# An antibody Fv against an archaeal S1 motif protein

Our starting design was an antibody Fv set against the S1 motif domain-containing protein of a Thorarchaeota archaeon.

Target: MNKTLSGRIASHTLGRFGGKDIRYGFIGLELPSGEHVRAKVDKYTESETFQIGEQVEVDVETLGDTDIWVARKIRKLH

Starting design: VH: QVQLVESGGGVVKPGGSLRVSCVVSGFTFSDYSMHWVRQAPGKGLEWVSSISRSGSTTNYAESVKGRFTISRDNAKNSLYLQMNSLRAEDTAVYYCARKYPLGGYSLVLGPWGQGTLVTVSS VL: QAVVTQPPSVSGAPGQRVIISCTGSGSVNIGSNDVHWYQQLPGTAPKLLIYGNEYRASGVPDRFSGSKSGTSASLAITGLQAEDEADYYCQSIDSSLRGVFGGGTKLTVL

Backbone model:
């Protein structure tokens, strides 16, 4: 399943992989409904920002047969 | 507009078998893991079983493992629970529940159906 | 055996605050796993209130709040109203990723 979400980055738990500037972990996104989504961030995630408070558009896909969403692209909205 | 409708409940003797079903509408069924939760009369909720989106991964409460089989038919928007070797303690209302659509949170349930009553009595 | 413990009942007068606790033991590690809360009005199916320890489901008033500390989770209801009279369940998972509900708490509004 692929979809695009819009919302505010409300939280994150991100680490660094190896010695590179590659972030992994989870981001929390507050939707316009007020609901919170948790999406995984991995080495394939292309992000313009991880700043808490930023309004973003996030492309997500489902991780295999699980209920986990993985962020593919994170784009600033303004 | 999201609907989950259970059916197939009834009265059955101990040691007997029964299959309950849940037919869904208003969402893409194959996008969600599905769950069975039961509630004995006057008692609390007990999680029974889960099935992944494709049906390839299942899980069961220890109290029903080996006796109950969860399955799904994504083409028919249908979830099933085959209950064998039924015991008096299996008497309950059986609810189907959809995984709540928020990603990254384990085993969040909603919406739920209205339930179907299974009574195991001599 | 996985056990999630809630008080069997709580009560409060209209306008007051009540807290319902949820404590895991055995193979239920509330410290490492999310806790969710459901409301069950008499004669109805459960409805999701709180997920991920603290986030309100759509349409849930902000007088409902959740928190978690250590091996204990709490549902707080402020500004208590007559329509809050219901059964409340917490739920988490065990080490085998099976769902585990608390025994439920009956809230009476005095």
């Amino acid at each position: 399943m692929n979809k695009t979400l819009s919302g505010r980055i409300a939280s994150h738990t991100l680490g660094r992989f190896g010695g590179k500037d590659i972030r992994y972990g989870f981001i929390g996104l507050e939707l316009p409904s007020g609901e919170h989504v948790r999406a995984k961030v991995d080495k394939y995630t292309e992000s313009e920002t991880f700043q808490i408070g930023e309004q973003v558009e996030v492309d997500v896909e489902t991780l295999g047969d699980t209920d986990i969403w993985v962020a593919r692209k994170i784009r600033k909205l303004h | 507009q999201v609907q989950l409708v259970e059916s197939g409940g009834g009265v059955v003797k101990p040691g007997g078998s029964l299959r309950v079903s849940c037919v869904v509408s208003g969402f893409t069924f194959s996008d969600y893991s599905m769950h069975w939760v039961r509630q004995a009369p006057g008692k609390g909720l007990e999680w029974v079983s889960s099935i992944s989106r494709s049906g390839s991964t299942t899980n069961y409460a220890e109290s029903v493992k080996g006796r109950f089989t969860i399955s799904r038919d994504n083409a028919k928007n249908s979830l099933y629970l085959q209950m064998n070797s039924l015991r008096a303690e299996d008497t309950a209302v059986y609810y189907c529940a959809r995984k709540y659509p928020l990603g990254g949170y384990s085993l969040v349930l909603g919406p739920w159906g209205q339930g179907t009553l299974v009574t195991v009595s001599s | 055996q996985a056990v999630v413990t809630q008080p069997p009942s709580v009560s409060g007068a209209p306008g007051q605050r009540v807290i319902i606790s949820c404590t895991g033991s055995g193979s239920v590690n509330i410290g490492s796993n999310d806790v969710h809360w459901y409301q069950q009005l008499p004669g109805t199916a459960p409805k999701l209130l709180i997920y991920g320890n603290e986030y309100r489901a759509s349409g849930v008033p902000d007088r409902f709040s959740g928190s978690k500390s250590g091996t204990s989770a709490s549902l707080a209801i402020t500004g208590l109203q007559a329509e809050d009279e219901a059964d409340y369940y917490c739920q988490s998972i065990d080490s085998s990723l099976r769902g585990v509900f608390g025994g439920g708490t009956k809230l009476t509004v005095l």

Binder residues are marked HC or LC for heavy or light chain, numbered sequentially along each. The Fv sat across a strand and a loop of the target. CDR-H1 and CDR-H2 met the loop carrying D65 and D67, the LC met the strand at H36 and R38, and CDR-H3 reached both.

All structures and outcomes here were predicted computationally, with no experimental check. Each mutant was compared with its parent, the best design up to that point.

## CDR-L1 and CDR-H3

We began with LC I30F, at a CDR-L1 position with no lasting target contact. In the prediction, it seemed to leave affinity intact. The phenylalanine made no contact either, so the extra bulk apparently went unnoticed.

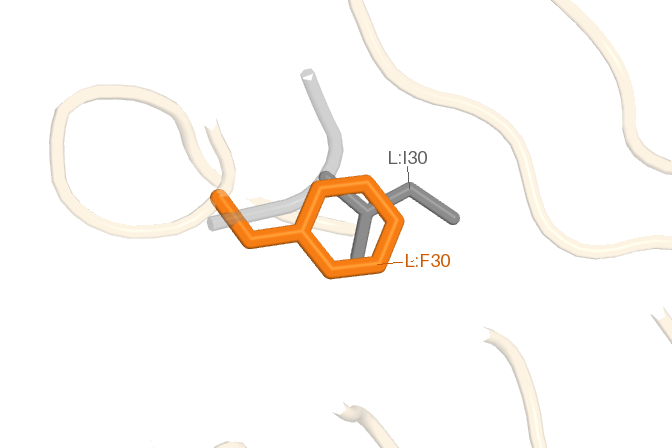
LC I30F, with no target residue near enough to draw; close-ups show old side chains in gray, new ones in orange and target residues in blue. The close-ups each come from a single predicted structure, whose polar contacts are dashed; only those that persist from model to model count as bonds in the text.

HC G103R changed a CDR-H3 glycine that grazed target V37, R38, D67 and W69. Placed in the parent, it shifted predicted binding very unfavorably. The complex had no reliable arrangement, perhaps because a long, charged side chain fitted poorly there.

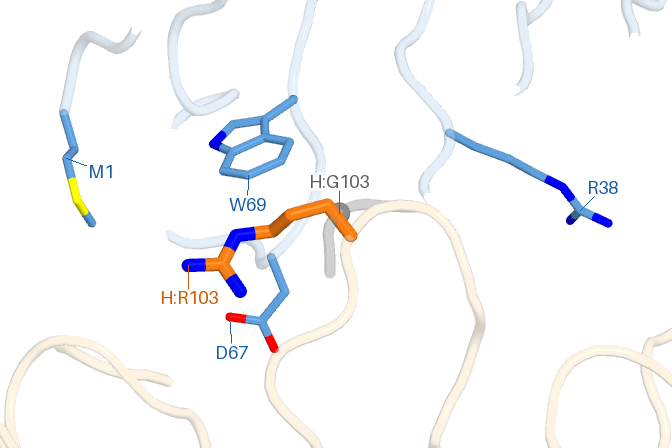
HC G103R with target M1, R38, D67 and W69.

## The light chain along the strand

Next came LC Y51W. This framework tyrosine lay against target H36 and hydrogen-bonded to its backbone. With tryptophan, affinity was expected to fall sharply. The binding mode became uncertain; the larger ring may have been unable to reproduce the tyrosine's fit.

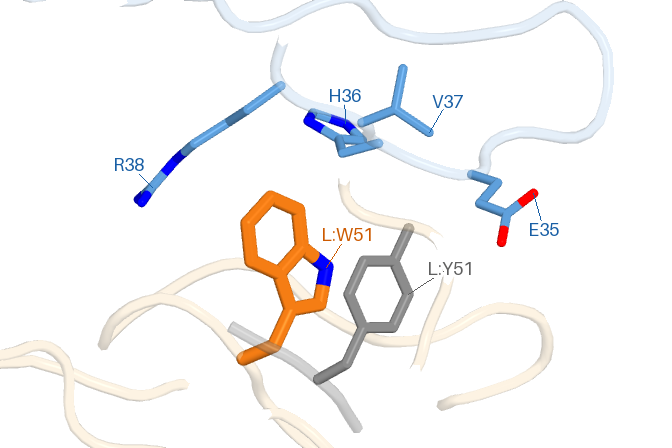
LC Y51W with target E35, H36, V37 and R38.

LC Y51R replaced the same H36 partner with a flexible cation. With it, the modelled binder gripped the target far worse. Again no trustworthy placement emerged, suggesting that hydrogen-bond donors alone could not replace tyrosine.

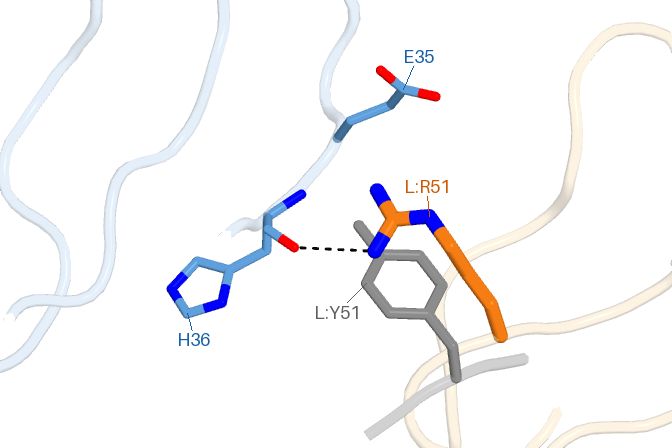
LC Y51R with target E35 and H36.

In CDR-L1, LC D34 formed a salt bridge with target R38. We evaluated LC D34N, which hurt predicted binding. Asparagine, similar in shape but neutral, held no stable contact, so the charge probably mattered.

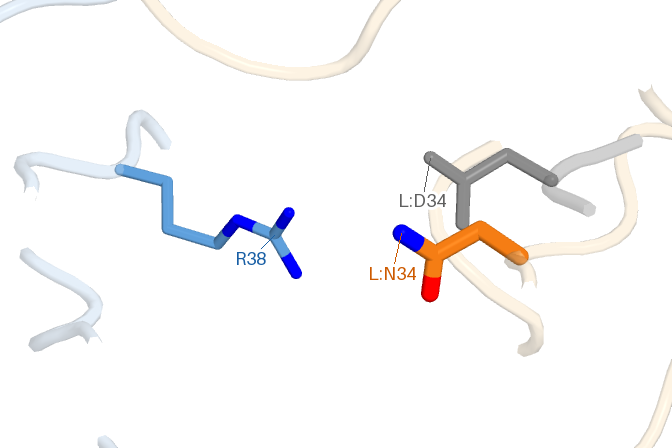
LC D34N with target R38.

LC Y55L changed a CDR-L2 tyrosine that also rested on target H36. This mutant's computed grip was far looser than before. Its position on the target was unresolved, and I suspect leucine lacked the flat face that suits a histidine ring.

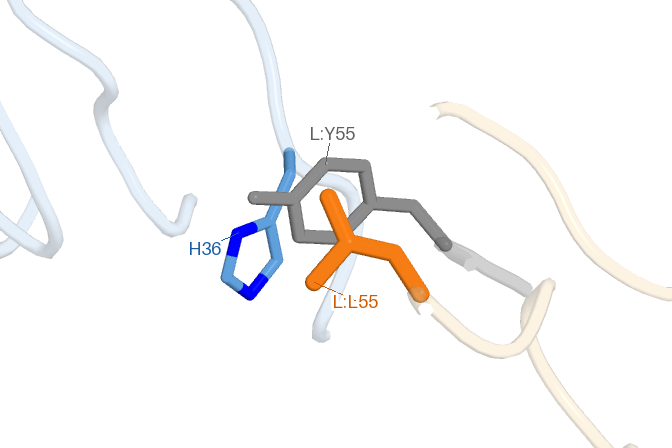
LC Y55L with target H36.

## CDR-H2 and the light-chain framework

HC R53G removed an arginine that leaned on target T62 and hydrogen-bonded to the G64 backbone. It seemed to leave predicted affinity intact. Glycine kept neither contact and HC S54 lost its backbone bond to target D65, but HC T57 gained a hydrogen bond to D65, possibly compensating.

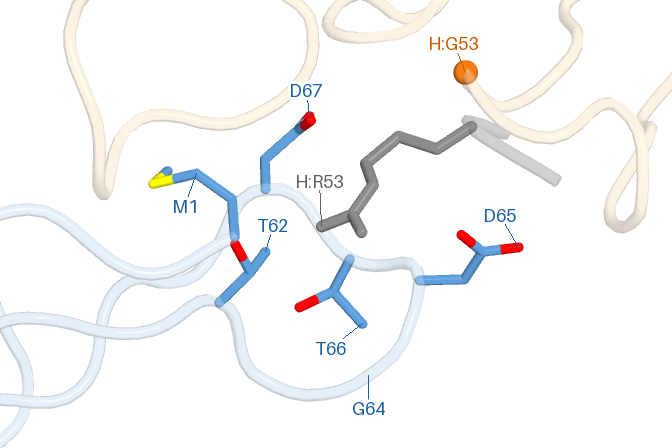
HC R53G with target M1, T62, G64, D65, T66 and D67.

LC Y51S kept a hydroxyl but removed the ring lying on target H36. In the parent, it shifted computed binding unfavorably. No dependable pose resulted; serine was presumably too short to do the tyrosine's work.

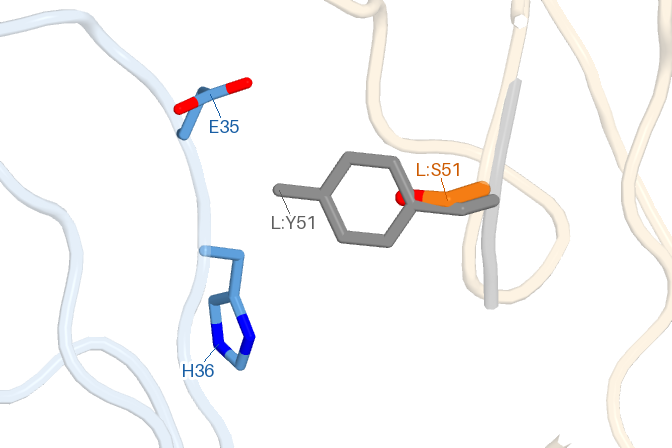
LC Y51S, laid onto the parent's pose, with target E35 and H36.

LC Y51F did the converse, keeping the ring against H36 and removing the hydroxyl. Affinity was predicted to fall. Phenylalanine still lay on H36 but made no bond to its backbone, which suggested that the hydroxyl itself contributed.

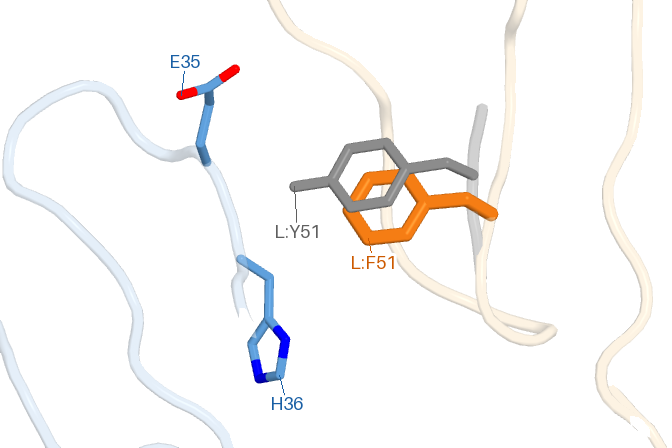
LC Y51F with target E35 and H36.

HC S56D replaced a CDR-H2 serine hydrogen-bonded to target D65. With it, the modelled binder gripped about the same. The new aspartate sat near D65, like charge beside like, and the contacts did not explain why that was tolerated.

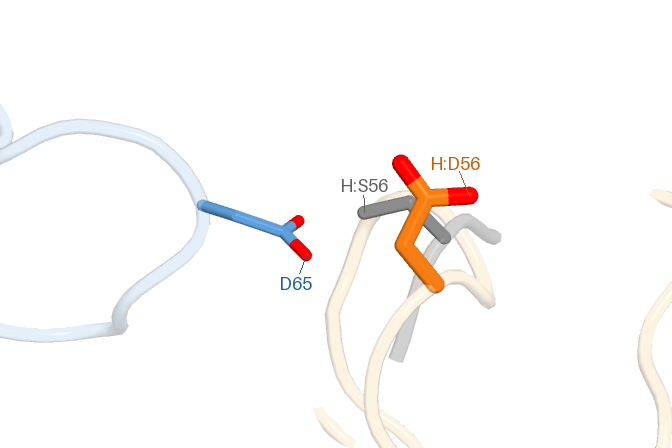
HC S56D with target D65.

## CDR-H3 and the strand

We then evaluated HC G103K, at the glycine that skimmed target V37, R38, D67 and W69. It hurt predicted binding. Yet lysine lay against D67 and W69 and made a backbone-to-backbone bond with R38, while HC L102 reached target V37 and HC Y105 reached H36. Since arginine also fared poorly, the loop may have needed glycine's small size or flexibility.

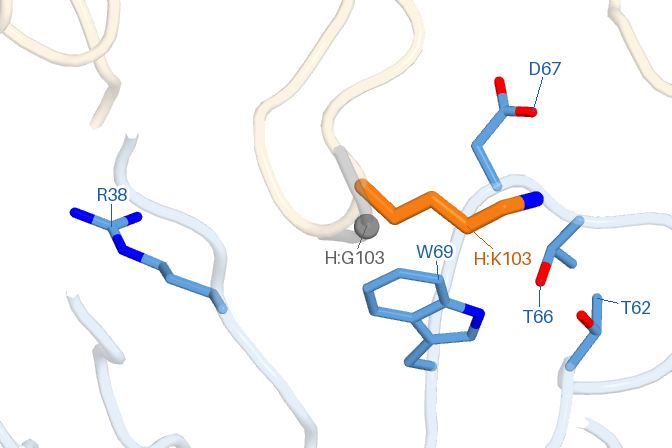
HC G103K with target R38, T62, T66, D67 and W69.

HC Y100R changed a tyrosine that only brushed target E35. The mutant's predicted grip was no tighter or looser. Arginine formed a salt bridge with E35, HC K99 formed one with target D67, and HC R53 bonded to the T66 backbone. However, HC Y105 came off target V37 and R38, perhaps cancelling those gains.

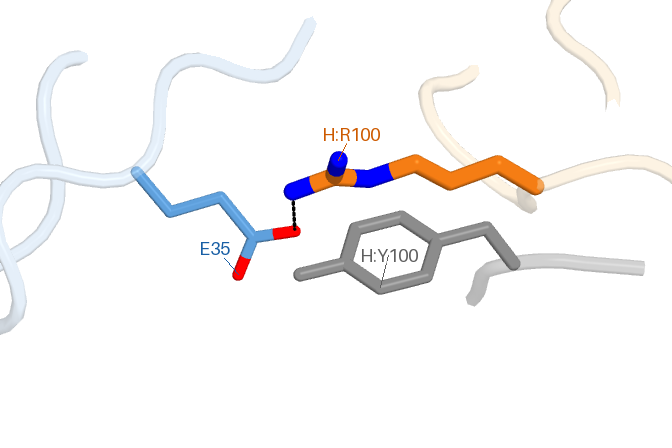
HC Y100R with target E35.

LC Y51V put a short, branched side chain in place of the tyrosine on target H36. It seemed to diminish modelled affinity. Valine made no persistent contact, and although HC Y105 now touched H36, that apparently could not replace the ring and hydroxyl.

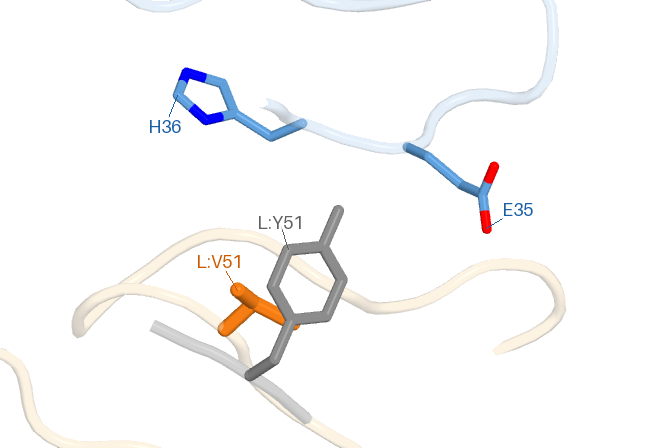
LC Y51V with target E35 and H36.

## The acidic loop

HC S54R changed a CDR-H2 serine whose backbone and side chain both hydrogen-bonded to target D65. Placed in the parent, it shifted predicted binding favorably, and this mutant became the parent. Arginine kept the backbone bond and lay against D65. HC S56 added a backbone bond to D65, and HC R53 bonded to the target's T66 backbone. Positive charge may have suited this acidic loop, though no salt bridge appeared.

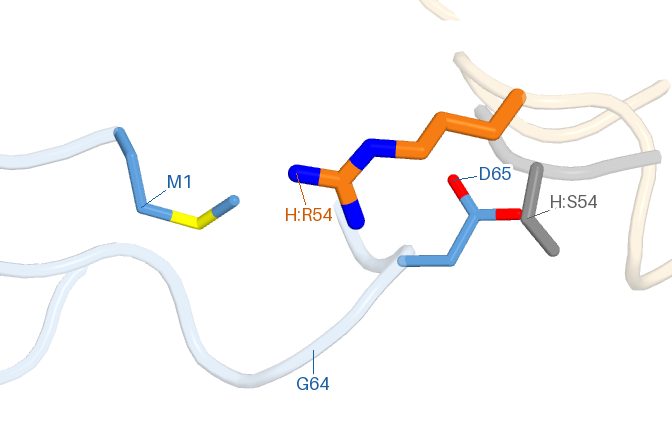
HC S54R with target M1, G64 and D65.

HC K99I replaced a CDR-H3 lysine resting against target D67. Affinity was expected to rise, and HC S54R/K99I became the parent. Isoleucine still rested on D67, but the neighboring contacts changed. HC L102 and HC G103 gained backbone-to-backbone bonds with target R38 and W69, respectively, while HC L102 stopped packing against W69 and HC G104 lost its backbone bond with D67. A shorter, uncharged side chain may have let CDR-H3 settle better.

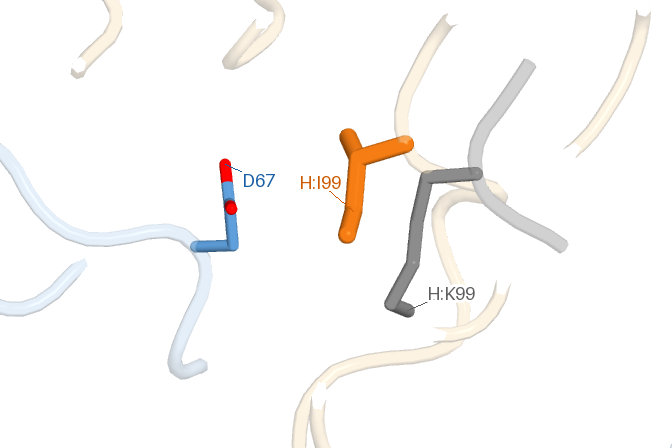
HC K99I with target D67.

## Around target H36 and D67

LC Y51S was tried in this new parent, again removing the tyrosine on target H36. With it, the modelled binder gripped worse. Serine held no contact, and HC G104 lost a backbone bond with target R38, so the tyrosine may also have steadied CDR-H3.

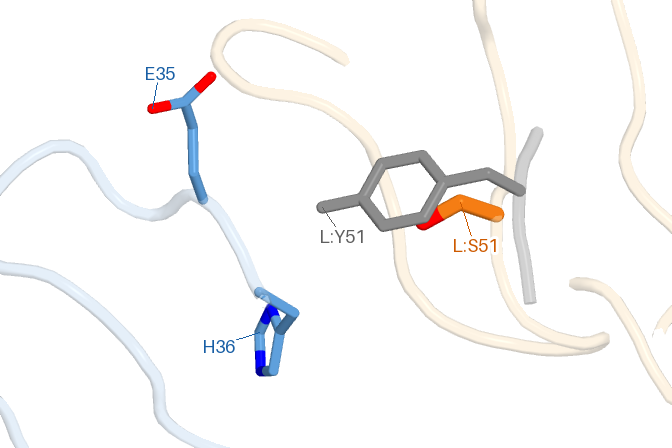
LC Y51S with target E35 and H36.

We evaluated LC Y55F, at the other tyrosine lying on H36, and it neither helped nor hurt predicted binding. Phenylalanine kept that contact. Taken with the leucine mutant, this suggested that the aromatic ring mattered and the hydroxyl was dispensable.

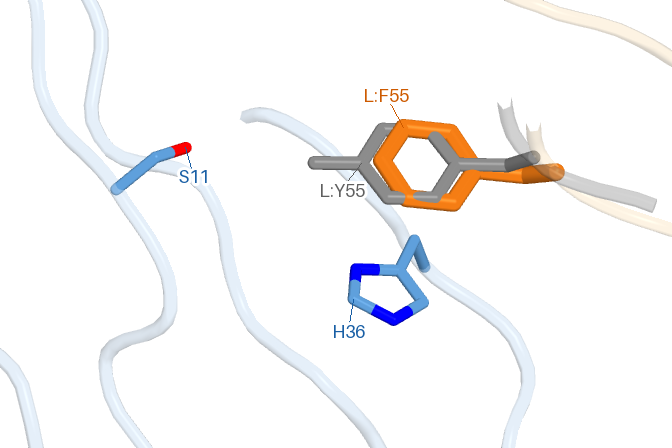
LC Y55F with target S11 and H36.

HC I99T made the residue resting on target D67 smaller and more polar. This mutant's computed grip was no tighter or looser than before. Threonine only grazed D67, and the backbone bonds from HC S33 to D67 and HC G103 to target W69 disappeared. Those bonds therefore seemed inessential, and the earlier gain may have owed more to removing lysine than to adding a hydrophobic group.

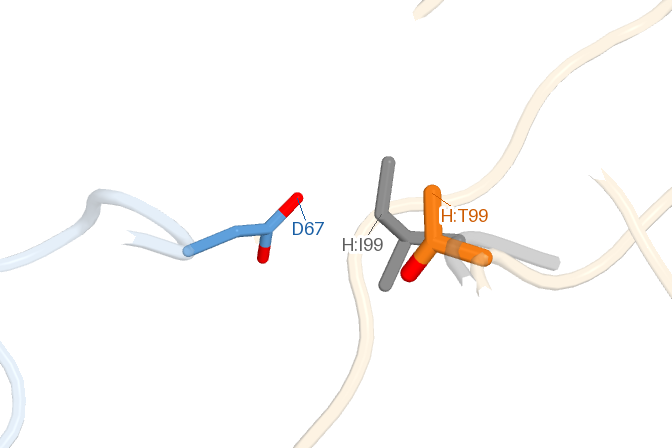
HC I99T with target D67.

## What the target wants

The best design was HC S54R/K99I. It was predicted to bind far better than the start, with moderate confidence in its interface.

Final design: VH: QVQLVESGGGVVKPGGSLRVSCVVSGFTFSDYSMHWVRQAPGKGLEWVSSISRRGSTTNYAESVKGRFTISRDNAKNSLYLQMNSLRAEDTAVYYCARIYPLGGYSLVLGPWGQGTLVTVSS VL: QAVVTQPPSVSGAPGQRVIISCTGSGSVNIGSNDVHWYQQLPGTAPKLLIYGNEYRASGVPDRFSGSKSGTSASLAITGLQAEDEADYYCQSIDSSLRGVFGGGTKLTVL

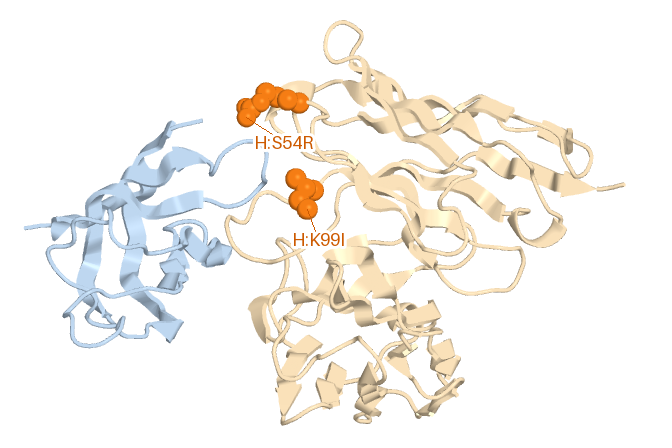
The final complex, with the target pale blue, the binder pale orange and side chains that differ from the start as orange spheres.

Along the target's strand, the predictions favored aromatic rings against H36: tyrosine specifically at LC 51, and tyrosine or phenylalanine at LC 55. They favored a negative charge at LC 34, opposite target R38, and glycine at HC 103, where CDR-H3 paired its backbone with target R38 and W69.

At the acidic loop, they favored arginine at HC 54, amid the CDR-H2 hydrogen bonds to target D65, and a branched, uncharged residue, isoleucine or threonine, at HC 99 beside D67. LC 30 and HC 53, 56 and 100 each tolerated the one substitution tried.

The changes to avoid, by these predictions, were replacing LC Y51, losing the ring at LC 55, neutralizing LC D34 and putting a long cation at HC 103.